# Side-chain edits in a minibinder designed against TusB

The target is the protein TusB from Marinomonas: MQLHQLNQHTYSETIEETWRHSLQKGDALVLIEEAILRTIHQKKMLKSLIEKQGISLYYLQADAQAYGLTPDIGCALDDTQWVGITLRADSNISW

The starting design is a minibinder of 63 residues: RRPPKPLTFIVGPGASARSIALLLDVIERVINEFIAEGVDPNLVDEAIAFYNVVRRAYLRFTQ

Backbone model:
């Protein structure tokens, strides 16, 4: 299982295409910083990743709180859980 | 103690120094909490190993 972290609401078109095509079934996608806003603005795409591509979606709770958001998609991670998931991954990529 | 498993941390084309530094700060805090709580030393060693992997990536990224 690979863990992918997104830190921007929207990257350039080329980077957006690259991270989406790098995902494999069973991978984890973690939203941090500005990427939390994707749970509002890109919810349909995120649901497709979960339902059709078998991706486990997570978001960092501290960042969601900073935006005043309570996402209804994905699983919240506190700081300890965030470190835990990174340690369980075979590899980590920060996009 | 068990040897830590090999870990990789890849800095992608959209990465930022701030995001990696945030991860380093969080890992360091979690390590300190693990030590204070007396958790399994193998878990502490794994967290330290991962911290060092991320720190090396951070230093390369910022140079």
């Amino acid at each position: 299982m690979q863990l992918h972290q997104l830190n921007q609401h929207t990257y350039s078109e080329t980077i957006e295409e690259t991270w989406r095509h790098s995902l494999q079934k069973g991978d984890a996608l973690v939203l941090i910083e500005e990427a939390i806003l994707r749970t509002i603005h890109q919810k349909k795409m995120l649901k497709s990743l979960i339902e059709k591509q078998g991706i486990s979606l997570y978001y960092l709770q501290a960042d969601a709180q900073a935006y005043g958001l309570t996402p209804d998609i994905g699983c919240a991670l506190d700081d300890t859980q965030w470190v835990g998931i990174t340690l369980r991954a075979d590899s980590n990529i920060s996009w | 103690r068990r040897p830590p498993k090999p870990l990789t941390f890849i800095v992608g084309p959209g990465a930022s120094a701030r995001s990696i530094a945030l991860l380093l700060d969080v890992i360091e805090r979690v390590i300190n909490e693990f030590i204070a709580e007396g958790v399994d030393p193998n878990l502490v060693d794994e967290a330290i190993a991962f911290y060092n992997v991320v720190r090396r990536a951070y230093l390369r990224f910022t140079q």

The site on TusB combines a strand edge with a helical face. In the starting model, the binder's strand pairs with the backbone of target N92 and S94, and the loop that follows meets the target's terminal W95. The binder's helices lie against the target helix carrying D79, T80, W82, V83, T86 and L87. Nearby, target N7 and E33 form hydrogen bonds with binder serines.

All structures and binding outcomes here are computed, and none is measured. Each round edits the template, meaning the best design so far, and is judged against it. Edits always refer to binder positions.

## Round 1: F9W

The predicted binding call for F9W against TusB is a loss. In the template, F9 sits on the binder's strand and rests against target N92 and S94. The tryptophan variant yields no reliable model of the complex, so its contacts are unknown. The larger ring may be hard to accommodate beside the paired strands, and F9 is retained.

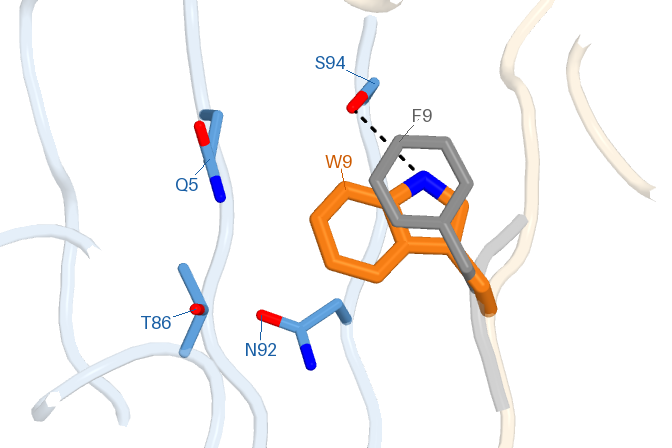
F9W beside target Q5, T86, N92 and S94, with the old side chain in gray, the new one in orange and target residues in blue. Dashes in these pictures mark polar contacts in a single prediction; the text goes by what most predictions agree on, which may be fewer bonds.

## Round 2: A15H

In the A15H variant, predicted recognition of the target is poorer than in the template. Binder A15 lies in the loop after the strand and shares a backbone hydrogen bond with target W95. With histidine there, the binder cannot be placed with confidence. A backbone bond requires close approach, which an imidazole ring could obstruct where a methyl group does not. The template keeps alanine.

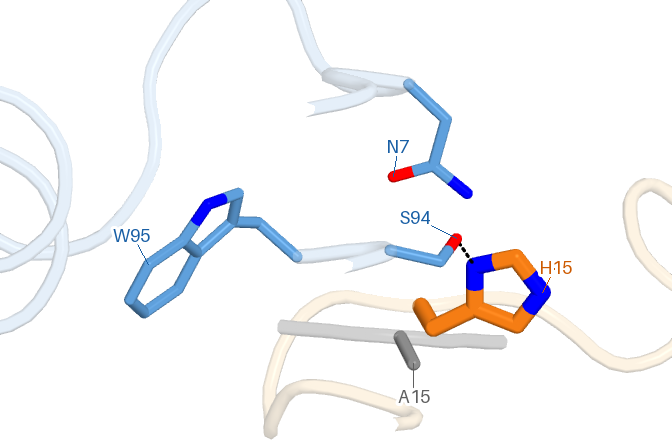
A15H with target N7, S94 and W95.

## Round 3: P13Y

P13Y seems, in the prediction, to hurt binding. Binder P13 belongs to the same loop and nestles against target I15 and W95, whereas the tyrosine variant has no dependable docked arrangement. Proline offers a compact nonpolar surface and restricts the backbone, so its replacement may cost both fit and loop shape. The edit is set aside.

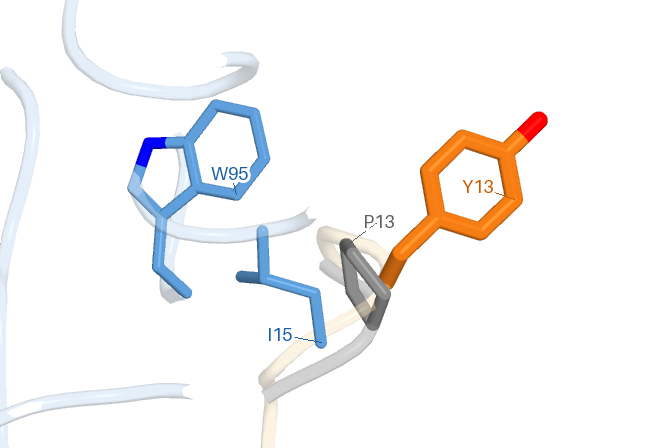
P13Y with target I15 and W95.

## Round 4: L22R

L22R is predicted to strongly favor complex formation. On the binder's first helix, L22 leans against target W82. Arginine instead forms salt bridges with target E33 and D63. Its long, positively charged side chain reaches acidic groups to which leucine offers no partner, and this charge pairing probably accounts for the large gain. L22R is carried forward into the template.

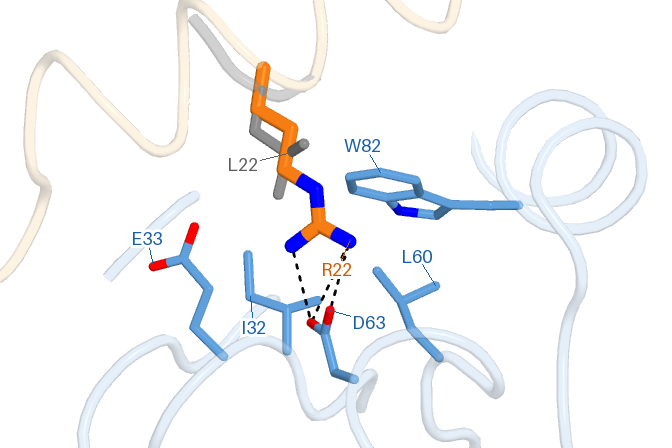
L22R among target I32, E33, L60, D63 and W82.

## Round 5: F34N

What F34N does to modelled binding, relative to the template, is reduce it. F34, far along the binder's first helix, only grazes target T80 in this template, and asparagine holds no stable contact with the target. So small a change in contact does not readily explain the loss, although asparagine's low preference for helices could contribute. F34 stays.

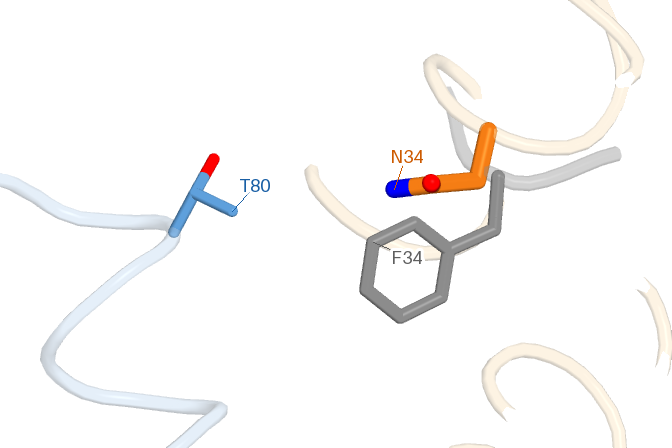
F34N with target T80.

## Round 6: S19K

Under S19K, the predicted affinity of the binder moves downward. S19, early in the binder's first helix, hydrogen-bonds to target N7 and E33. Lysine keeps the bond to N7 but gives up E33, bonding instead to target S94 and the W95 backbone while lying against target N7, I32 and S94.

Elsewhere, binder K5 gains a bond to the backbone of target R88, and binder V30 meets target T80. However, binder G14 loses its backbone bond to target W95, and binder S16 its bond to target N7. The long side chain may be making room for itself at the expense of the neighboring loop. The template is unchanged.

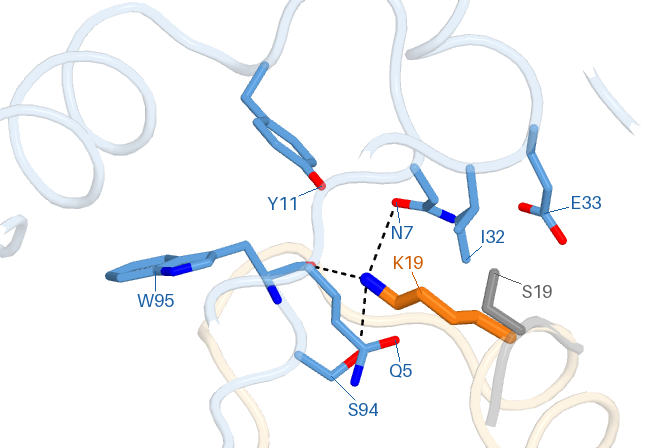
S19K among target Q5, N7, Y11, I32, E33, S94 and W95.

## Round 7: S19N

The computed binding call for S19N is a loss. Asparagine touches target N7 but does not reproduce serine's hydrogen bonds to target N7 and E33. Together with the lysine result, this suggests that polarity alone is insufficient here. Both replacements lose the bond to E33, which may depend on the short reach of the serine hydroxyl. Binder S19 is retained.

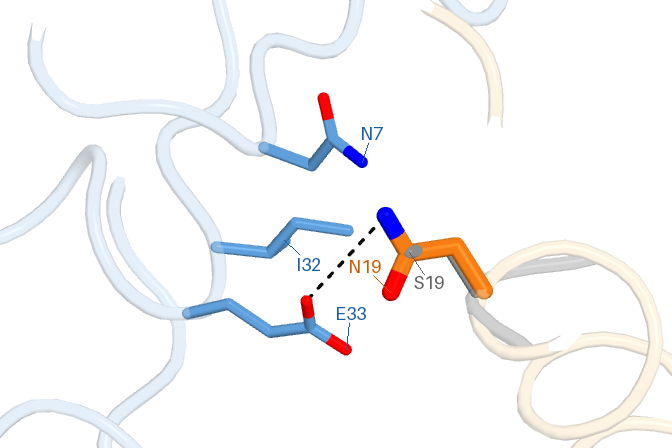
S19N with target N7, I32 and E33.

## Round 8: V30L

In the V30L variant, modelled recognition of TusB is far poorer than in the template. V30, on the binder's first helix, rests on target V83, and leucine contacts both target T80 and V83. Binder R22 also gains contact with target W82, and binder V26 and I27 with target V83. These additions do not explain the large loss. One possibility is that the longer side chain alters how the helices sit together. Valine remains.

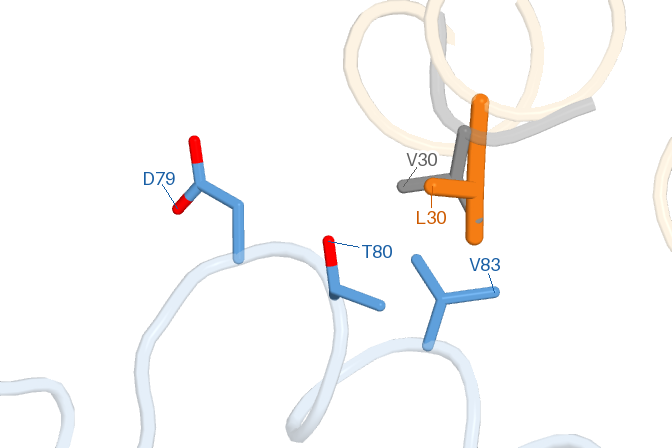
V30L with target D79, T80 and V83.

## Round 9: R22I

R22I seems to hurt predicted binding severely. The salt bridges from binder R22 to target E33 and D63 disappear, leaving an isoleucine that merely brushes E33. Leucine and isoleucine both fare far worse than arginine at this helical position, supporting the inference that the acidic patch calls for a positive partner. The template keeps R22.

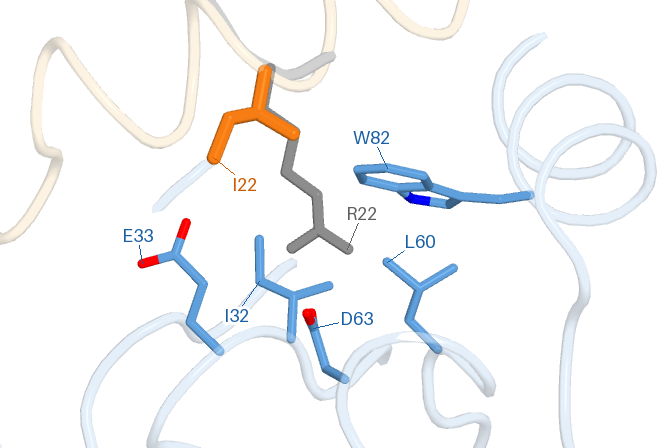
R22I among target I32, E33, L60, D63 and W82.

## Round 10: V30Y

V30Y likely disfavors complex formation, according to the prediction. Where the binder's valine touches target V83, tyrosine spreads across target T80, V83 and L87, and binder R22 gains contact with target W82. Both larger residues tried here broaden the contact yet fare worse, which suggests a preference for a compact side chain. Size cannot be the whole explanation, since tyrosine costs less than leucine. The edit is not kept.

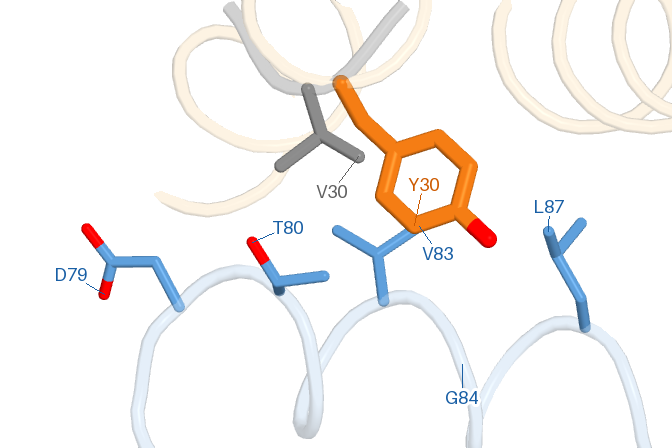
V30Y with target D79, T80, V83, G84 and L87.

## Round 11: A15Y

The expected effect of A15Y on binding, relative to the template, is to reduce it sharply. The binder's loop alanine makes a backbone bond with target W95, but the tyrosine variant gives no trustworthy placement from which to read contacts. Histidine and tyrosine both lose at this position, and the larger ring loses more, consistent with limited room near the end of the target chain. Binder A15 stays.

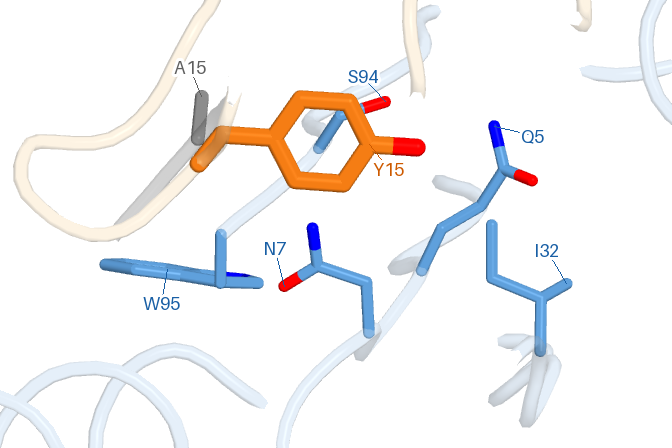
A15Y with target Q5, N7, I32, S94 and W95.

## Round 12: A47W

Under A47W, computed affinity moves steeply downward. A47, on the binder's second helix, makes only glancing contact with target L87, while tryptophan covers target V83, G84 and L87. Binder T8 gains hydrogen bonds with target D90 and N92, and binder V26 reaches target V83. At the same time, binder V30 loses target V83 and binder F50 loses target N92. The indole may act as a wedge, displacing existing packing on both binder helices. The template is unchanged.

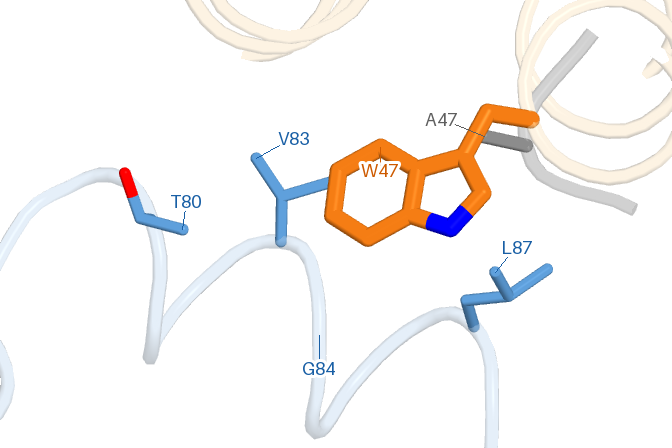
A47W with target T80, V83, G84 and L87.

## Round 13: G14M

For G14M, the predicted binding call is a loss. In the binder's loop, G14 uses its backbone to bond with target Q8 and W95. Methionine preserves the W95 bond and lies against target Y11 and I15, but the Q8 bond is lost, as is the bond from binder S16 to target N7. Glycine may permit a loop conformation that is worth more than the added nonpolar contact, and it is retained.

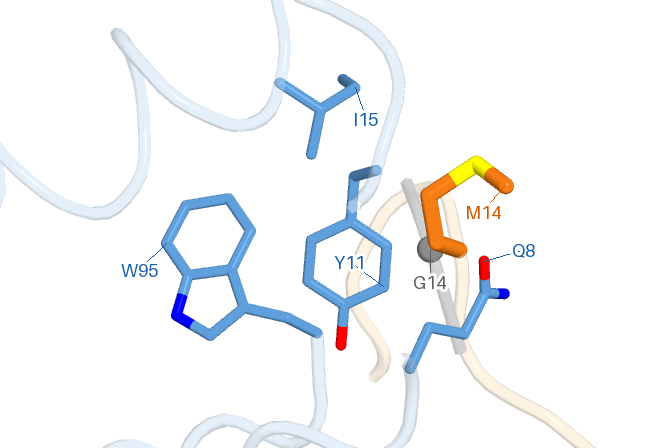
G14M with target Q8, Y11, I15 and W95.

## Round 14: I20V

In the I20V variant, recognition of the target is predicted to be poorer than in the template. I20, on the binder's first helix, has only marginal contact with target S94, and valine has no persistent target contact. The interface offers little explanation, though the shorter side chain might support the binder's own fold less well. Isoleucine stays.

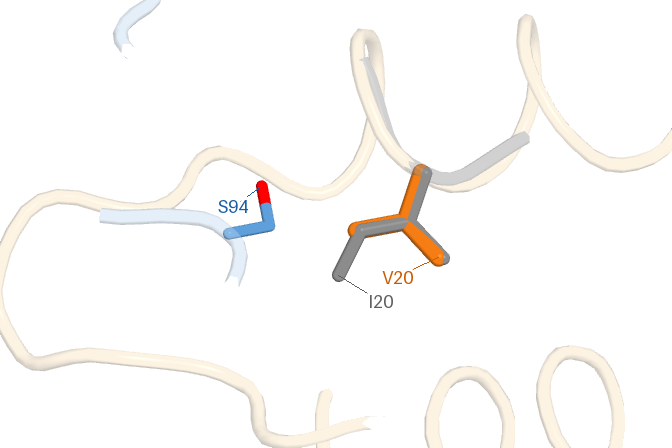
I20V with target S94.

## Round 15: I27L

I27L seems to help binding in the model. On the binder's first helix, I27 scarcely reaches target V83 in the template, whereas leucine settles against it. Binder A47 also comes to rest on target L87. The edit preserves size and hydrophobicity but moves the side-chain branch outward, which probably lets the helices fit together more closely. I27L joins L22R in the template.

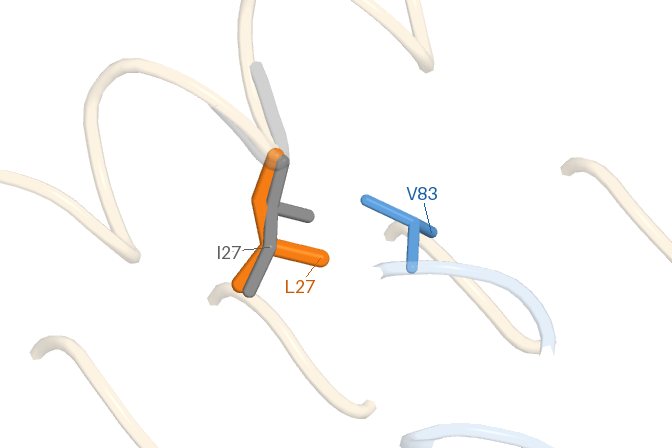
I27L with target V83.

## Round 16: L7F

L7F is expected to favor complex formation by a wide margin. L7, in the loop just before the binder's strand, skims target L87, A89 and D90. Phenylalanine makes firm contact with target L87, and the adjacent binder T8 gains a backbone hydrogen bond with target D90. The broad ring plausibly anchors this end of the strand on a nonpolar side chain and allows the pairing to extend. L7F is carried forward.

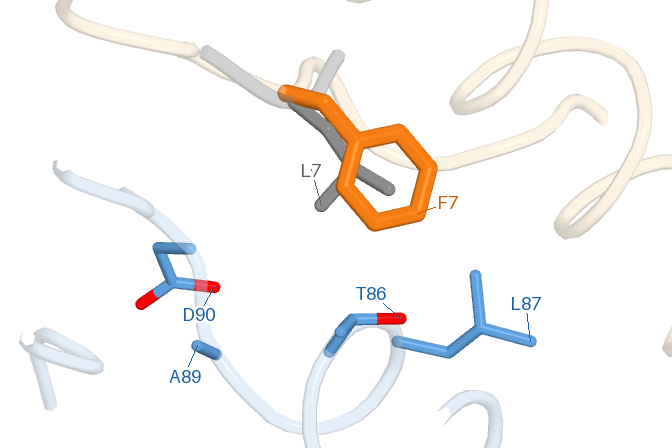
L7F with target T86, L87, A89 and D90.

## Round 17: I10V

What I10V does to predicted binding is essentially nothing. At this position on the binder's strand, both residues form backbone bonds with target N92 and S94 and lie against target I93. Both are branched at the beta carbon and well suited to strands, so the extra carbon of isoleucine appears dispensable. With no advantage to valine, the template keeps I10.

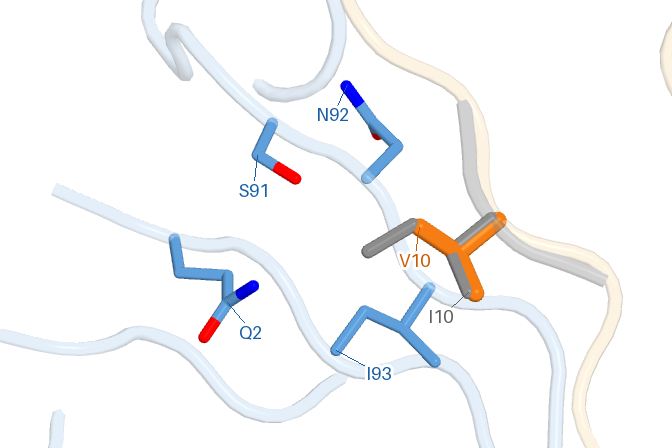
I10V with target Q2, S91, N92 and I93.

## The L7F+L22R+I27L design

The best design of the series is L7F+L22R+I27L: RRPPKPFTFIVGPGASARSIARLLDVLERVINEFIAEGVDPNLVDEAIAFYNVVRRAYLRFTQ

Its predicted binding is far better than that of the starting design, and its interface is modelled with confidence.

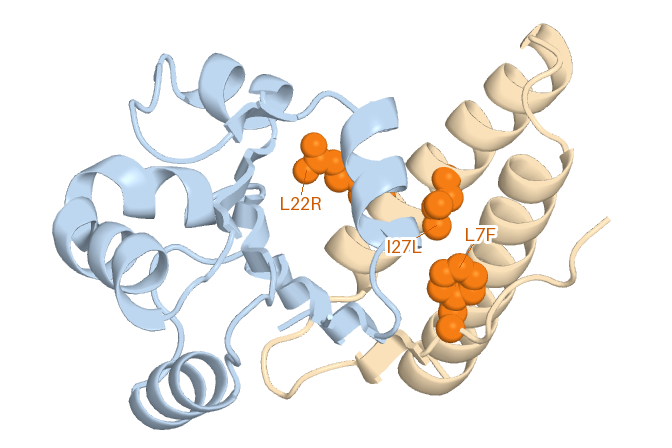
The whole complex, with TusB in pale blue, the binder in pale orange and the side chains of L7F+L22R+I27L as orange spheres.

## What TusB wants from a binder

The predictions favor a binder strand that pairs with the target's edge, with the backbones of binder T8, I10 and G12 running along target D90, N92 and S94. Phenylalanine is preferred to leucine at binder position 7, against target L87, and to tryptophan at position 9. Isoleucine and valine serve about equally at position 10. In the loop around target W95, the predictions favor keeping binder P13, G14 and A15, since every bulkier replacement tried fares worse.

On the polar side of the site, the preferred residues are arginine at binder position 22, facing target E33 and D63, and a small serine at position 19, bonding to target N7 and E33. The final model also shows salt bridges from binder K5, R18 and R29 to target D90, E33 and D79, respectively, although no edit tests them.

Against the target helix, the predictions favor closely fitted nonpolar side chains on the binder: leucine at 27, valine at 30, phenylalanine at 34 and alanine at 47. They argue against an aliphatic residue at 22, added bulk at 30 or 47, and trimming binder I20 or F34 simply because their target contacts look slight. Variants that add contacts often fare worse in this series, so new packing is best judged by whether it suits the available space and preserves the bonds around it.